Mutating an antibody Fv against an Aneurinibacillus helix-turn-helix regulator

The target was a helix-turn-helix transcriptional regulator from Aneurinibacillus: MNERMNERMYWKLLRVKKGIKIKQIAEHIGCSLSYLARYEKGVVDMIDKKVKGYREYIKQYEPTEK

The starting antibody Fv was: VH: QVQLVQSGAEVKKPGSSVKVSCKASGGTISNLLISWVRQAPGQGLEWMGWILPSKRFANYAQKFQGRVIITADESSNTAYMELNSLKSEDTAVYYCAKADFQEEGDYSGTLDEYLDIWGQGTMVTVSS VL: DIVLTQTPLSLPVSLGDQASISCRSSQSLRHSNGNNYIHWYLQKPGQSPKLLIYKTSNRFSGVPDRFSGSGSGTDFTLKISRVEAEDLGVYFCSQLTLSLRYTFGAGTKLELK

All structures and binding effects described here were computed predictions, and none was measured in a laboratory.

Step 1 made the mutation H:G109W in CDR-H3, where the glycine only grazed target V16. (H: and L: mark the binder's heavy and light chains, target residues have no prefix, and each chain is numbered sequentially.) Predicted binding was far weaker, so the starting design remained the running best. The mutant could not be placed on the target with confidence. The loop may have lacked room for tryptophan, or needed a backbone shape that glycine adopts easily.

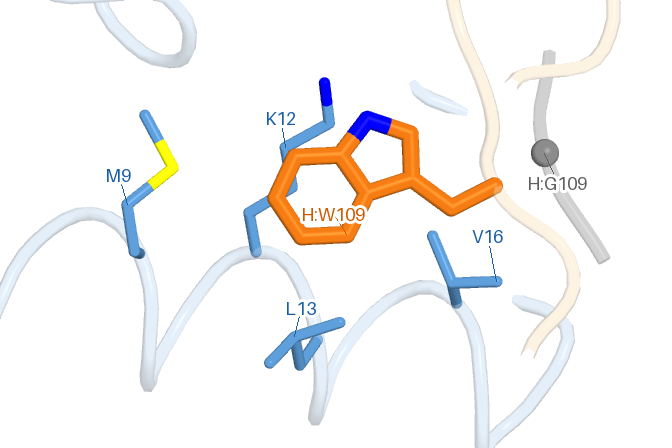
H:G109W is shown with the old residue in gray, the new one in orange, and target M9, K12, L13 and V16 in blue. These views use one predicted model apiece and draw its polar contacts as dashes; the text counts only contacts that most of the models share.

Step 2 introduced L:N33Y in CDR-L1, replacing an asparagine that had no consistent contact with the target. Predicted binding became stronger, and this design became the running best. The tyrosine lay against K18, and L:L98 gained a backbone hydrogen bond to Y10, while packing was lost between L:H31 and K18 and between L:L98 and K17. An aromatic ring suits the long hydrocarbon stem of lysine, although the gain could also have come from the surrounding rearrangement.

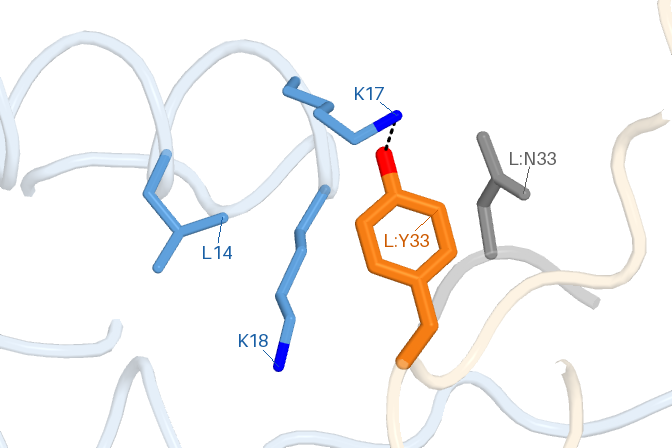
L:N33Y is shown near target L14, K17 and K18, with the old binder overlaid on the new pose.

Step 3 tested H:T110Y in CDR-H3, where the threonine brushed V16. The result was much weaker predicted binding, and the mutation was dropped. Tyrosine made the same marginal contact, so the contacts did not explain the loss.

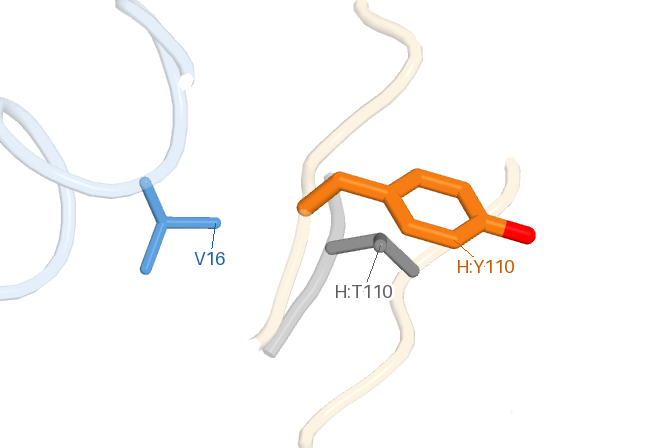
H:T110Y is shown beside target V16.

Step 4, H:F57Y, altered a CDR-H2 phenylalanine that rested on the helical residues N6, M9 and L13. Predicted binding was essentially unchanged, and phenylalanine stayed. Tyrosine kept the same partners, and elsewhere L:N35 came against P63. The shared ring probably did the work, with the hydroxyl adding little.

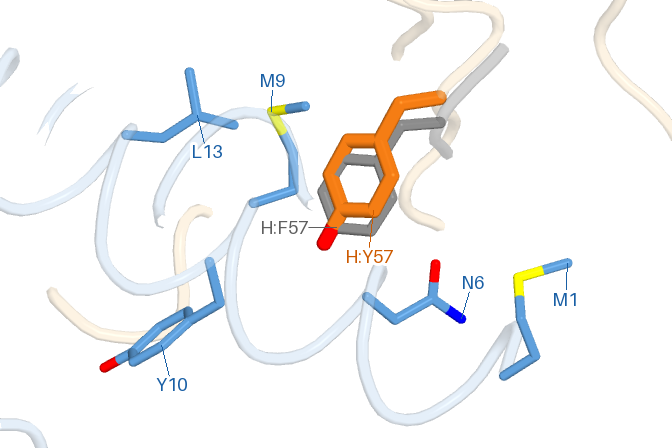
H:F57Y is shown with target M1, N6, M9, Y10 and L13.

Step 5 made L:L98E in CDR-L3, where the leucine of the running best formed a backbone hydrogen bond to Y10. Predicted binding was stronger, and the mutation joined L:N33Y in the running best. Glutamate kept that hydrogen bond, packed against L14 and K18, and formed a salt bridge with K18. It likely suited this site because its methylene groups could lie along the helix while its carboxylate paired with the lysine's positive charge.

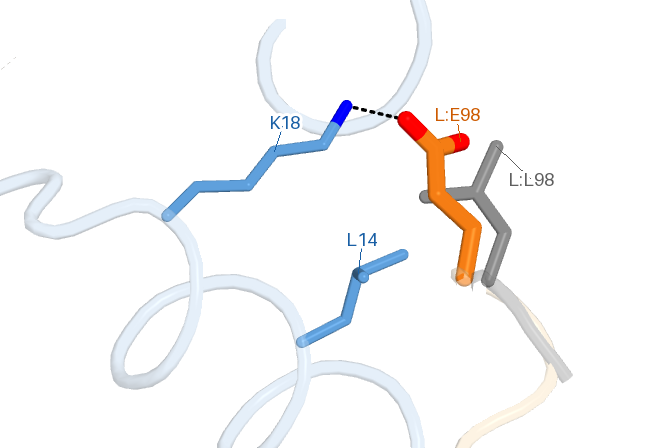
L:L98E is shown with target L14 and K18.

Step 6 tried L:R30K in CDR-L1, at an arginine in slight contact with E62. Predicted binding hardly moved, so arginine was retained. Lysine found no lasting partner, which suggested that the contact with E62 had contributed little.

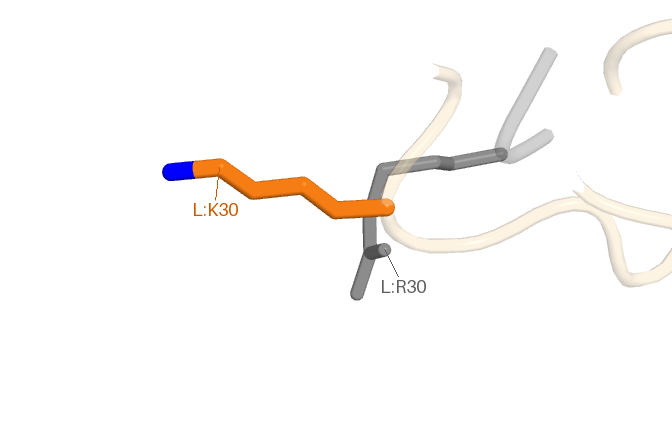
L:R30K is shown with the old binder overlaid on the new pose and no target residue near enough to draw.

Step 7 placed L:S32R in the same loop, where the serine had no persistent target contact by then. Predicted binding stayed about level, and the running best was unchanged. Arginine did not engage the target either, so its extra reach and charge apparently went unused.

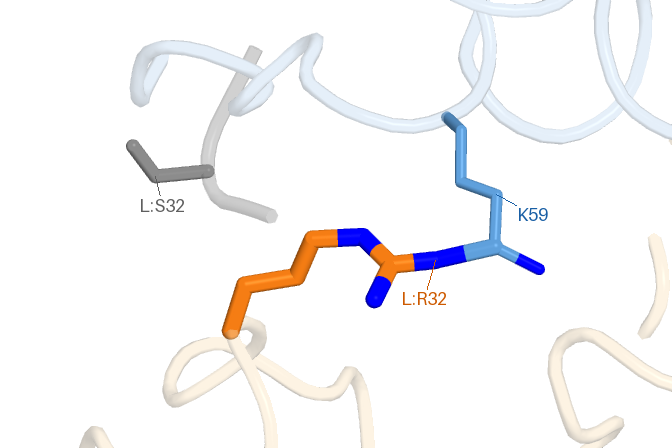
L:S32R is shown with target K59, with the old binder superimposed on the new pose.

Step 8, L:Y33A, removed the tyrosine ring introduced earlier, which now only skimmed K18 and Y61. There was little change in predicted binding, and tyrosine was kept. Alanine made no regular contact. Whatever the ring had offered in step 2 seemed dispensable here, perhaps because L:E98 now held K18.

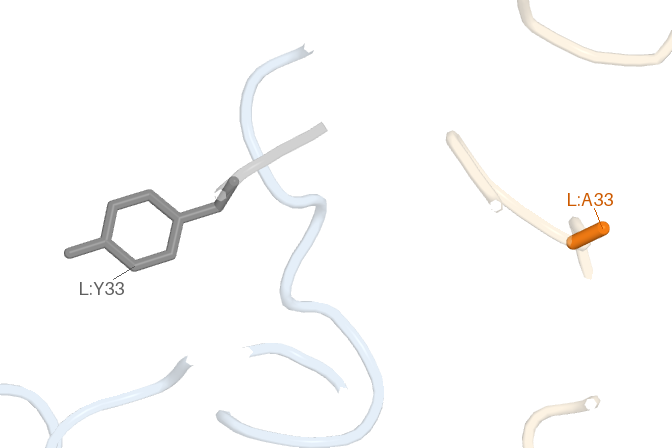
L:Y33A is shown with the old binder superimposed on the new pose and no target residue within drawing range.

Step 9 tested L:Y33V, again replacing the tyrosine that lightly touched K18 and Y61. Predicted binding was similar to that of the running best, which stood. Valine merely grazed E62. Together with the alanine result, this suggested a tolerant position at the edge of the interface.

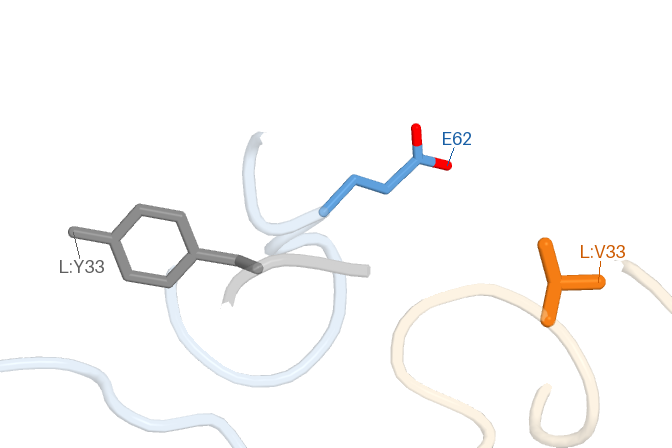
L:Y33V is shown near target E62, with the old binder overlaid on the new pose.

Step 10 made H:Y107G in CDR-H3, where the tyrosine lay across L33, S34 and A37 on a target helix. Predicted binding weakened, and the mutation was discarded. Glycine formed a backbone hydrogen bond to R15, but the ring's packing was gone, as was the salt bridge between H:D106 and K41. The ring may have both covered this patch and steadied its neighbor in the loop.

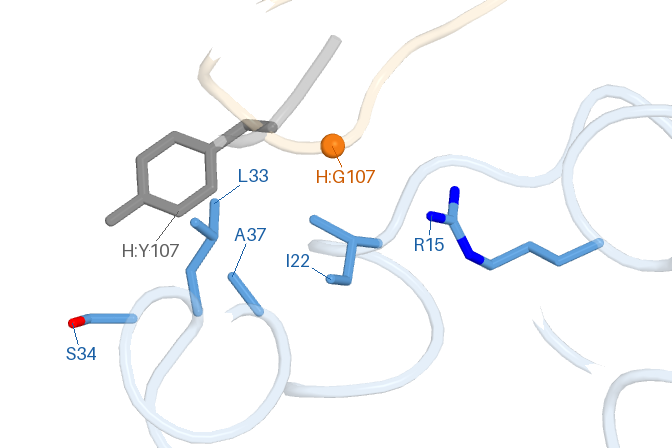
H:Y107G is shown with target R15, I22, L33, S34 and A37.

Step 11 introduced H:L111F at a CDR-H3 leucine that just reached V16. This gave weaker predicted binding, so leucine stayed. Phenylalanine packed against V16 and K17, so added contact did not mean a better design. One possibility was that the rigid ring fitted less well within the loop itself.

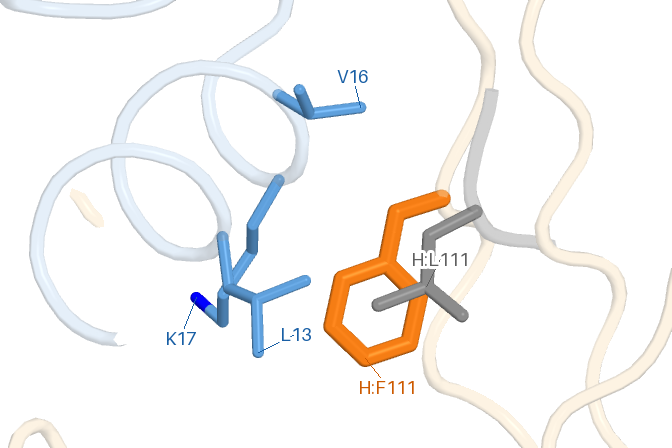
H:L111F is shown with target L13, V16 and K17.

Step 12 tried H:L111A at that same leucine, with its faint contact to V16. Predicted binding was far weaker, and the running best was retained. No reliable bound arrangement emerged. Since a larger and a smaller side chain both lost ground, leucine's particular size and shape may have supported the conformation of CDR-H3.

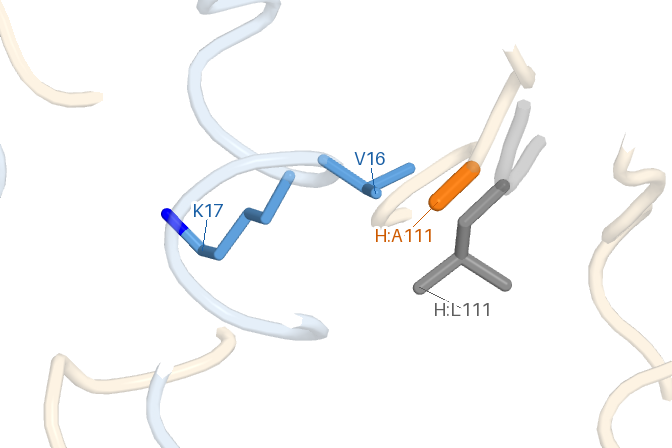
H:L111A is shown with target V16 and K17.

Step 13, L:L96Y, changed a CDR-L3 leucine that packed against K17 and made a backbone hydrogen bond to it. Predicted binding weakened sharply, and the mutation was not kept. Tyrosine preserved both interactions. Elsewhere H:Y107 gained packing with I22 and L:L100 with K17, while L:E98 lost its contact with L14. These shifts did not clearly account for so large a drop, though the ring may have crowded its neighbors.

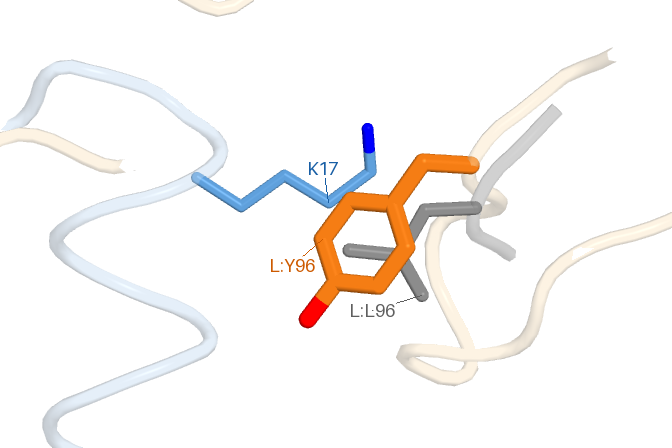
L:L96Y is shown beside target K17.

Step 14 made H:T110L, returning to the CDR-H3 threonine that brushed V16. Predicted binding came out much weaker, leaving the running best in place. Leucine also only brushed V16, but the binder shifted on the target, with H:E113 gaining packing against K17 and H:Y107 losing it against S34. Since tyrosine had also fared badly here, the loop may have depended on threonine's small, polar, beta-branched side chain.

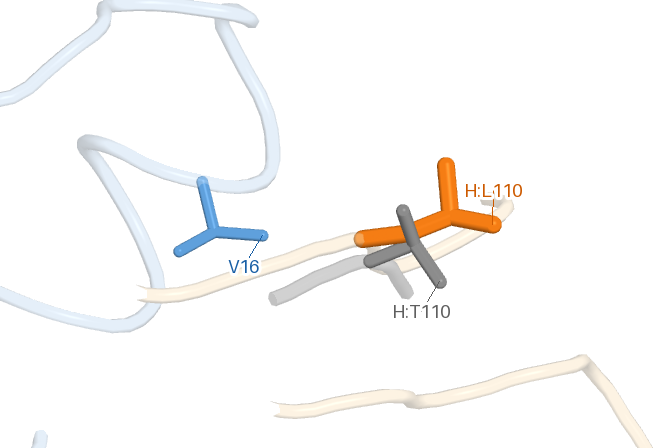
H:T110L is shown beside target V16.

Step 15 tested H:Y107F at the tyrosine covering L33, S34 and A37. Predicted binding was about the same, and tyrosine remained. Phenylalanine covered the same residues. Set beside the glycine result, this implied that the ring mattered and the hydroxyl was optional.

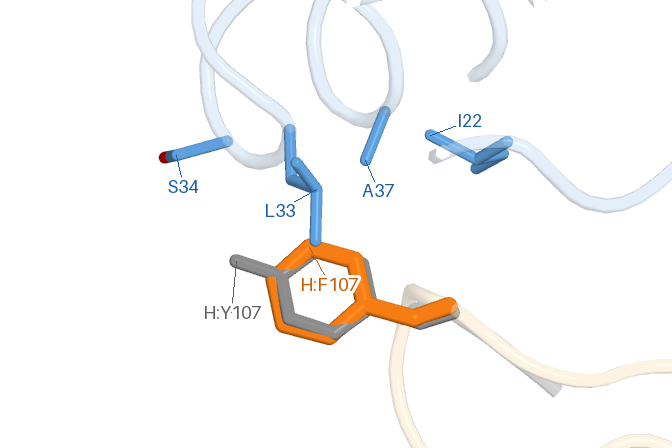
H:Y107F is shown with target I22, L33, S34 and A37.

The best design overall carried L:N33Y + L:L98E. Its predicted binding was far stronger than that of the starting design, and its interface was modelled with moderate confidence.

Its sequence was: VH: QVQLVQSGAEVKKPGSSVKVSCKASGGTISNLLISWVRQAPGQGLEWMGWILPSKRFANYAQKFQGRVIITADESSNTAYMELNSLKSEDTAVYYCAKADFQEEGDYSGTLDEYLDIWGQGTMVTVSS VL: DIVLTQTPLSLPVSLGDQASISCRSSQSLRHSYGNNYIHWYLQKPGQSPKLLIYKTSNRFSGVPDRFSGSGSGTDFTLKISRVEAEDLGVYFCSQLTESLRYTFGAGTKLELK

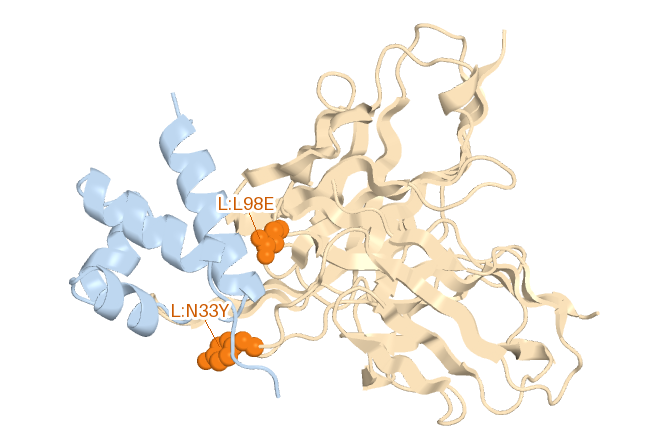
The whole final complex is shown with the target in pale blue, the binder in pale orange, and the side chains that differ from the start as orange spheres.

The predictions favored a binder that covered the target's exposed hydrophobic helix surfaces and met nearby lysines with acidic side chains. H:W50, H:L52, H:F57, H:F101 and L:L100 gathered around L13, while H:Y107 covered L33, S34 and A37. Either phenylalanine or tyrosine served at H:57 and H:107. Salt bridges joined H:E103 to K12, H:E113 to K17, H:D106 to K41 and L:E98 to K18, although only the last was tested by mutating its position. In CDR-L1, tyrosine at L:33 improved on asparagine, but once L:E98 was present, the changes tried at L:30, L:32 and L:33 made little difference.

The predictions also favored keeping glycine at H:109, threonine at H:110, and leucine at H:111 and L:96. The changes to avoid were added bulk at those positions, trimming H:111 to alanine, and removing the ring at H:107. The stretch from H:109 to H:111 made only slight contact with the target yet tolerated none of the mutations tried, so sparse contact alone did not mark a position as free to change.